# Mutating a minibinder against a copper-transporting ATPase domain

The target is an HMA domain of copper-transporting ATPase 2 from Rattus norvegicus.

Target sequence: QKCFVQIKGMTCASCVSNIERSLQRHAGILSVLVALMSGKAEVKYDPEVIQSPRIAQLIEDLGFEAA

Starting minibinder: DILDDVLDNAQDINMRIRRLLRKPSISRRTRRLLERLKRIVRRLIQMVFRLIAENRPNSPELRRIMRILRIIARIVRRIEREHQ

Folding the sequences together gives this model.
Amino acid sequence: QKCFVQIKGMTCASCVSNIERSLQRHAGILSVLVALMSGKAEVKYDPEVIQSPRIAQLIEDLGFEAA
Amino acid sequence: DILDDVLDNAQDINMRIRRLLRKPSISRRTRRLLERLKRIVRRLIQMVFRLIAENRPNSPELRRIMRILRIIARIVRRIEREHQ
Repeated sequence: QKCFVQIKGMTCASCVSNIERSLQRHAGILSVLVALMSGKAEVKYDPEVIQSPRIAQLIEDLGFEAA
Repeated sequence: DILDDVLDNAQDINMRIRRLLRKPSISRRTRRLLERLKRIVRRLIQMVFRLIAENRPNSPELRRIMRILRIIARIVRRIEREHQ
């Protein structure tokens, strides 16, 4: 399963890898790809373990605005 | 490494604060404290990302941020015990 999340507040290219790594640690998240210039994250996940609203919440817990 | 630890601790604290703020039983005073703590943690996370952007991941400031996060975690744990 895939979801796309708009992330506001990303200002540094080196932060992308840290965001990807922080999200990848959570059960049910299979892969994370963040595009700094568009502010979008593509998240592949297992819907039996985690749902897209929870993924947005994890991004907000890192201090970003997620939609 | 220390960056991973800082971000993990900060994210955990924010999640725990969010859970507490959903409880209808918390007092107005406790709610105000939790909102202040949430703002502090957000600012600390922003400082961490700024240090990363400036290529200063081993600065003394990062160690100070971790110490502050540990203090906040203790405050949150105390509140959690009081509302269990």

All structures and outcomes described here are computed predictions, and none comes from an experiment.

## R18H/F49I

The starting design, the first incumbent, has no reliable placement on the target, so its residues have no assignable contacts. What comes of R18H in its first helix and F49I in its second?

The variant is predicted to bind more weakly and is dropped. It too lacks a reliable placement, so contacts cannot explain the result.

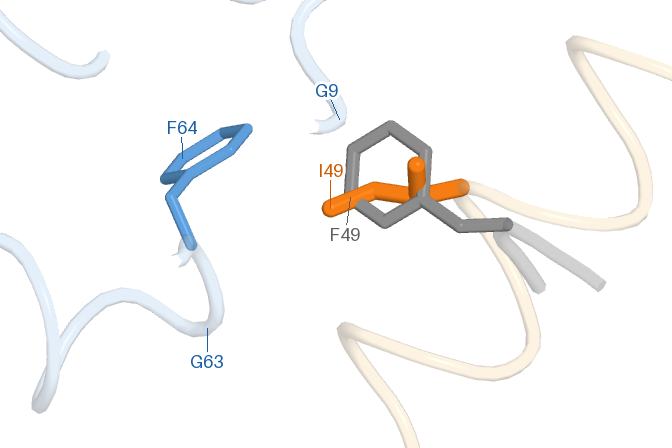
F49I near target G9, G63 and F64, with the old binder laid onto the new pose; the old side chain is gray, the new one orange and target residues blue. Only one of the repeated predictions is pictured each time, with dashes for its possible hydrogen bonds; the discussion ignores those that don't recur across predictions.

## M15R/I52Q

Binder M15, in helix 1, and I52, in helix 2, are hydrophobic and have no known partners. Does making one charged and the other polar help?

The calculation disfavors the pair, and the incumbent stays. No dependable binding mode emerges to show why.

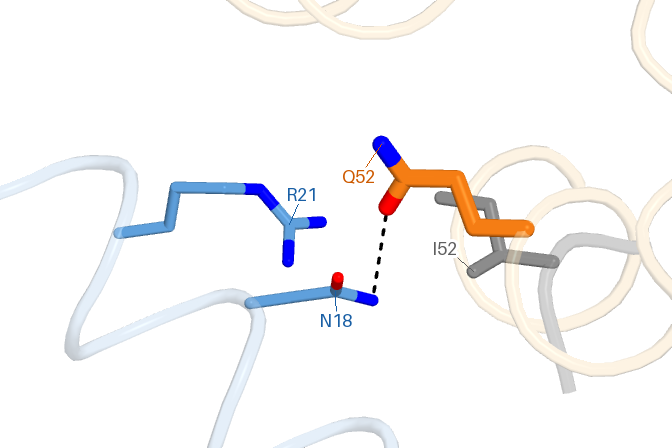
I52Q near target N18 and R21, with the old binder superimposed on the new pose.

## D4Y/L7T

Binder D4 and L7 lie early in helix 1, also without defined contacts. What if the acid becomes aromatic and the leucine a small, polar threonine?

The modelled interaction gets weaker, so neither mutation is kept. Threonine's low helix propensity could contribute, but the complex remains undefined.

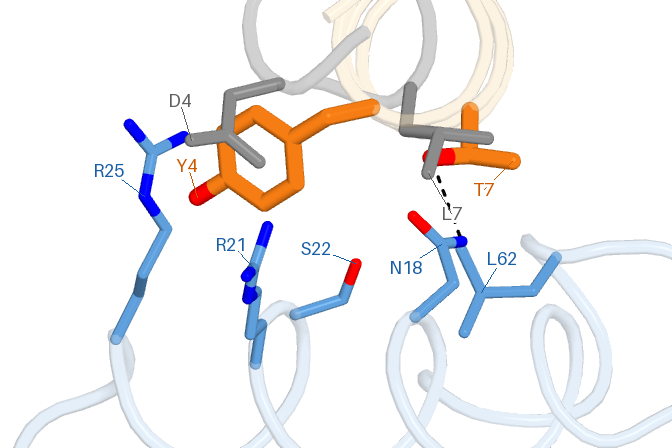
D4Y/L7T with target N18, R21, S22, R25 and L62.

## Q11Y/M15H

Binder Q11 and M15 sit a turn apart on helix 1, their partners unknown. How do rings fare in place of these flexible side chains?

They are expected to reduce affinity, and the starting design remains the incumbent. The docking is too uncertain to supply a reason.

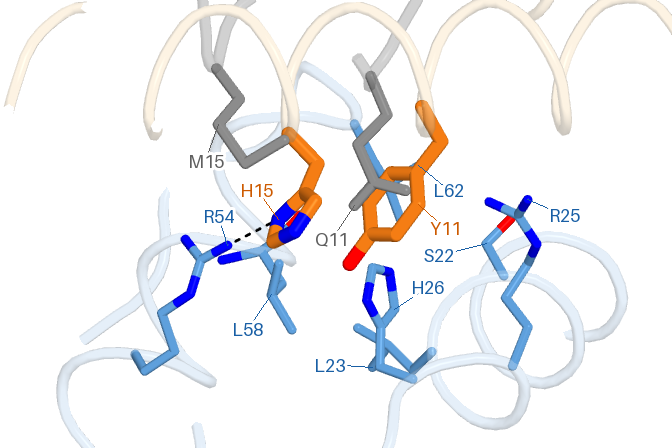
Q11Y/M15H with target S22, L23, R25, H26, R54, L58 and L62.

## N14S/I52E

Neither N14 in binder helix 1 nor I52 in helix 2 has an established contact. What follows from shortening the first and making the second acidic?

Weaker binding is predicted, and the variant is set aside. Again there is no trustworthy interface to interpret.

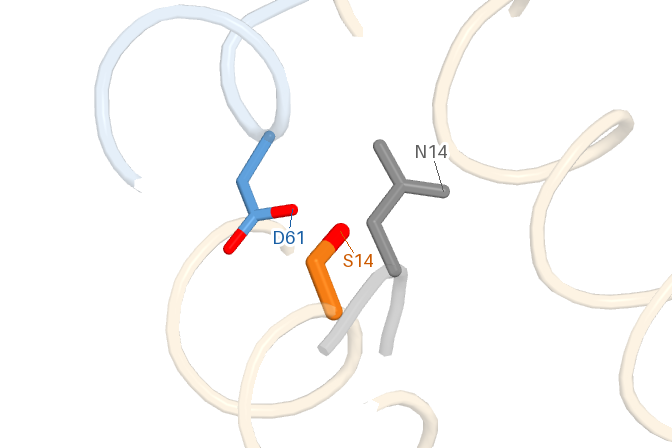
N14S beside target D61.

## D4N/Q46M

Binder D4 and Q46, the latter in helix 2, likewise have no defined partners. What happens when D4 loses its charge and Q46 becomes hydrophobic?

This variant is predicted to bind far more tightly and becomes the incumbent. A credible pose appears, with binder M46 resting against target G9 and F64, while binder N4 makes no lasting contact. Methionine plausibly anchors the helix on a nonpolar patch that suits glutamine less well, although the two mutations are not tested separately.

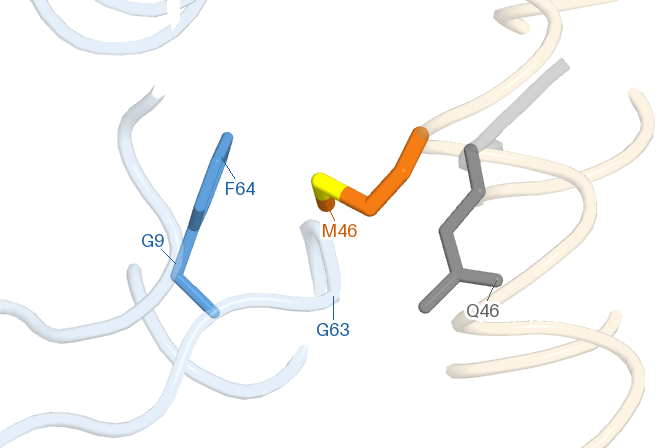
Q46M with target G9, G63 and F64.

## N14I/F49I

In the incumbent, N14 hydrogen-bonds to the backbone of target E60 and D61, and F49 lies against target C12, S14, C15, N18 and F64. How does isoleucine do at both sites?

The pair is predicted to destabilize the complex greatly and is rejected. The defined pose disappears. Isoleucine's side chain cannot form hydrogen bonds, and its branching close to the backbone may fit poorly at position 49; either could be responsible.

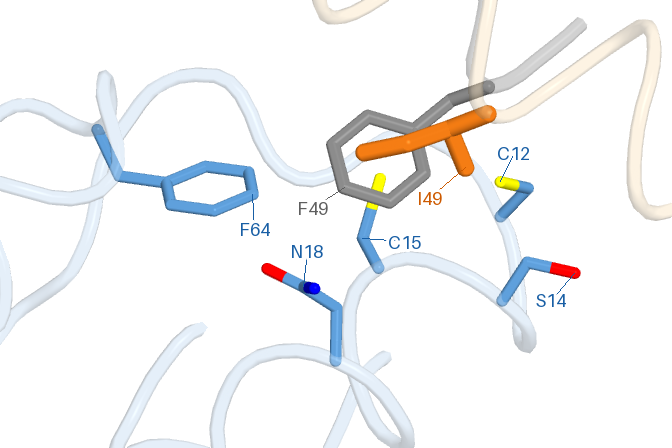
F49I with target C12, S14, C15, N18 and F64.

## R42Q/I45V

On binder helix 2, R42 touches target G63 and forms a salt bridge with E65, while I45 only grazes target L62 and G63. What is the effect of shortening both?

The modelled interaction gets much weaker, and the incumbent stands. The variant has no settled position. Neutral glutamine cannot keep the salt bridge, which is a likely cause, though valine may also weaken the helix or its packing.

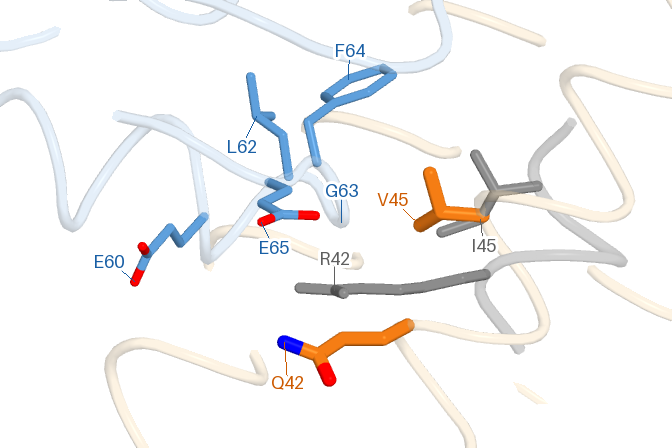
R42Q/I45V with target E60, L62, G63, F64 and E65.

## N14D/M15E

Binder N14 bonds to the backbone of target E60 and D61, and binder M15 leans on D61. How does the complex respond when both binder residues become acids?

The calculation strongly disfavors the variant, which is discarded. It no longer docks convincingly, probably because the new carboxylates repel the target's acids. Aspartate also lacks the amide that donates hydrogen bonds to backbone carbonyls.

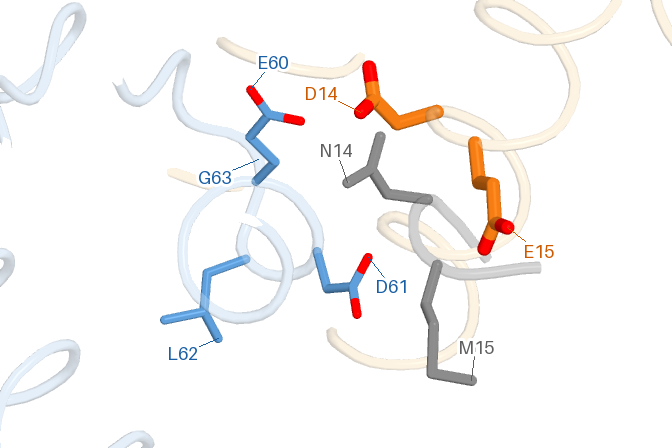
N14D/M15E with target E60, D61, L62 and G63.

## M15R/F49L

Binder M15 contacts target D61, and binder F49 covers target C12, S14, C15, N18 and F64. What do arginine and leucine do in their places?

Together they are expected to enhance affinity, and both are carried forward. R15 lies against target D61, where positive charge is plausibly welcome, although no salt bridge is seen. L49 gives up target C12, keeps the other contacts and adds a backbone hydrogen bond to target S14, which binder I52 now touches too. The smaller leucine may let helix 2 sit closer, but the credit cannot be divided.

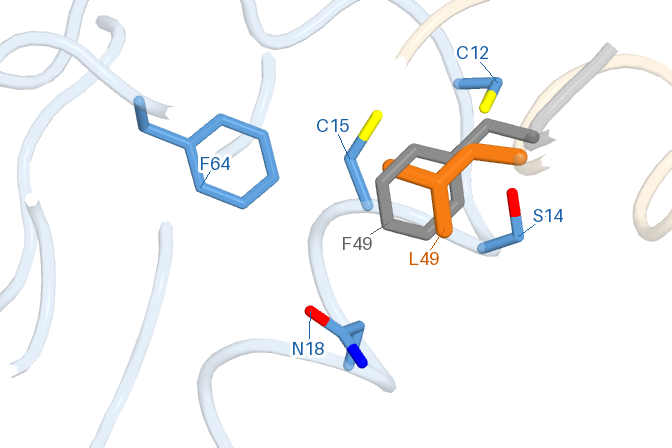
F49L with target C12, S14, C15, N18 and F64.

## D1S/L44F

Neither D1, at the binder's N-terminus, nor L44, in helix 2, contacts the target consistently. Does mutating them matter?

The pair is predicted to stabilize the complex and joins the incumbent. S1 and F44 make no steady target contacts either, so the interface does not explain the gain. An effect on the binder's fold or overall charge is possible.

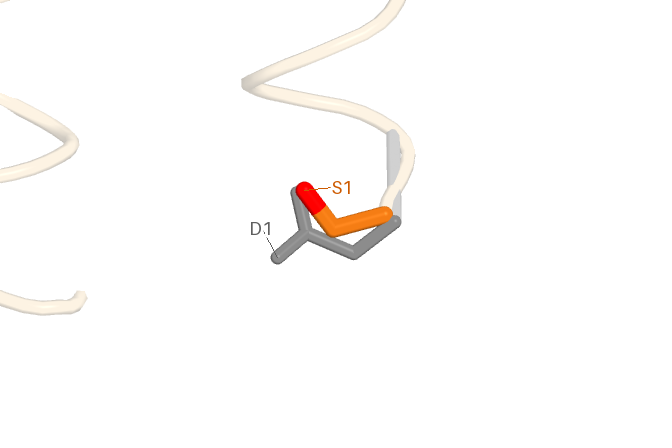
D1S, with no target residue near enough to draw.

## R18N/M66R

Binder R18 rests on target E60 and forms salt bridges with E60 and D61, while M66, in binder helix 3, has no stable target partner. What results from removing one arginine and adding another?

Tighter binding is predicted, making this variant the incumbent. Binder N18 hydrogen-bonds to target D61, R66 makes no lasting contact, and binder R42 regains its salt bridge to target E65, absent in the preceding incumbent. A compact amide may allow better seating, though an indirect contribution from R66 cannot be excluded.

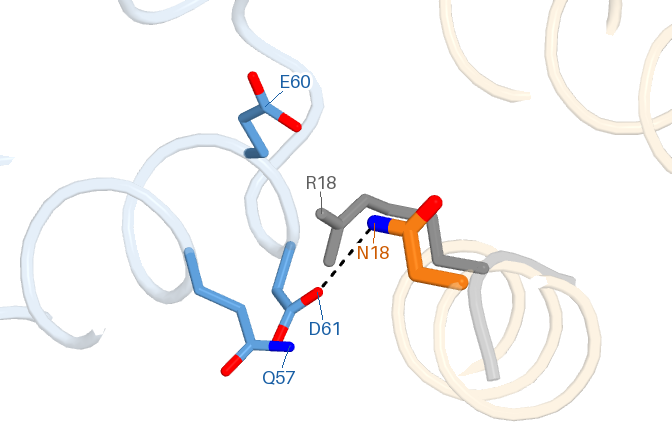
R18N with target Q57, E60 and D61.

## R15N/A53S

Binder R15 touches target D61, and A53, in binder helix 2, touches target C12. How does a neutral polar residue perform at each position?

The variant is predicted to bind much more weakly and is not kept. N15 and S53 retain the same partners, so contacts alone give no explanation. Losing positive charge near D61, or placing a hydroxyl against the cysteine, may be costly.

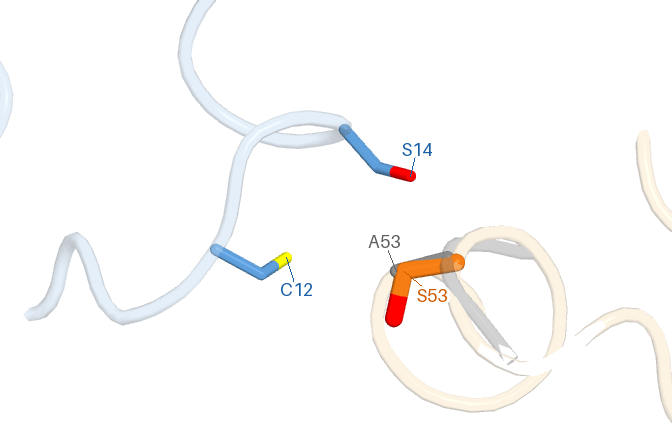
A53S with target C12 and S14.

## Q11L/R15T

Binder Q11 hydrogen-bonds to target N18 and the backbone of target L62, and also nestles against L62. Binder R15 meets target D61. What if they become leucine and threonine?

A large drop in affinity is expected, so the incumbent is retained. The binding mode becomes uncertain, perhaps because leucine cannot reproduce glutamine's hydrogen bonds and threonine has neither arginine's reach nor its charge.

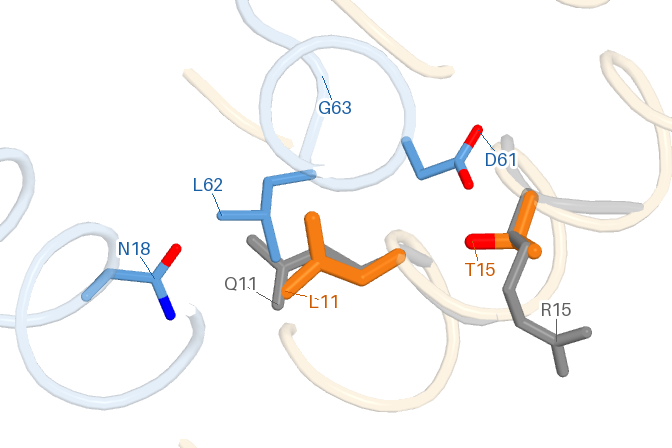
Q11L/R15T laid onto the earlier design's pose, with target N18, D61, L62 and G63.

## N18R/L49F

Binder N18 hydrogen-bonds to target D61. Binder L49 contacts target S14, C15, N18 and F64, with a backbone hydrogen bond to S14. What does restoring both starting residues do?

The modelled interaction gets weaker, and both reversions are dropped. R18 recovers its salt bridges to target E60 and D61. F49 touches the same residues as leucine, but target S14 loses both the hydrogen bond and its contact with binder I52. This suggests that a close fit at S14 may outweigh the extra salt bridges.

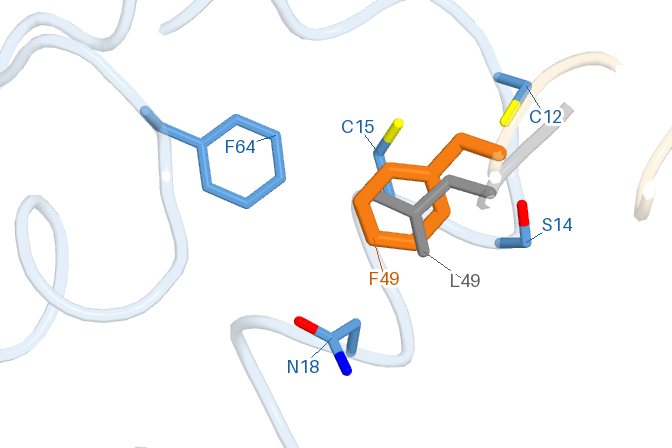
L49F with target C12, S14, C15, N18 and F64.

## Q11L/L49S

Binder Q11 links target N18 and L62, while binder L49 sits among target S14, C15, N18 and F64. What happens if the polar position turns hydrophobic and the hydrophobic one polar?

The exchange is predicted to destabilize the complex severely, and the incumbent stays. No clear pose survives. Serine is probably too small and polar to cover this patch, but Q11L, which also appears in another strongly disfavored variant, may account for much of the loss.

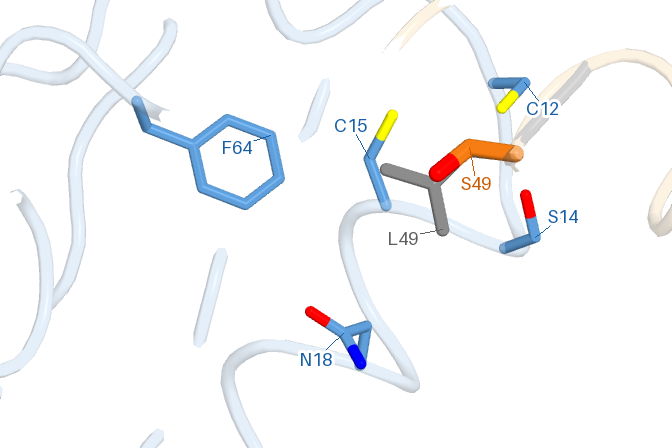
L49S laid onto the earlier design's pose, with target C12, S14, C15, N18 and F64.

## What the target asks of a binder

The best design carries D1S/D4N/M15R/R18N/L44F/Q46M/F49L/M66R. It has a confidently modelled interface and is predicted to bind far more tightly than the start.

Final sequence: SILNDVLDNAQDINRRINRLLRKPSISRRTRRLLERLKRIVRRFIMMVLRLIAENRPNSPELRRIRRILRIIARIVRRIEREHQ

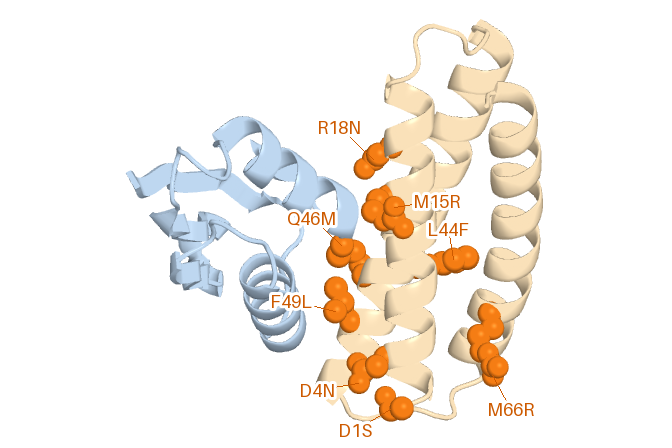
The final complex, with the target pale blue, the binder pale orange and side chains that differ from the start as orange spheres.

On binder helix 2, the predictions favor nonpolar side chains: M46 against target F64, L49 among target S14, C15, N18 and F64, I52 against target S14, and a small A53 against target C12. Binder R42 adds a salt bridge to target E65 and a hydrogen bond to the backbone of G63.

On helix 1, they favor hydrogen-bonding amides at binder positions 11, 14 and 18, facing target N18 and the stretch from E60 to L62, with arginine at position 15 beside target D61.

Because every mutation comes paired with another, these preferences are inferences. The calculation disfavors variants that put acids opposite target E60 and D61, make binder position 11 or 14 hydrophobic, remove the charge of binder R15 or R42, or place isoleucine or serine at binder position 49.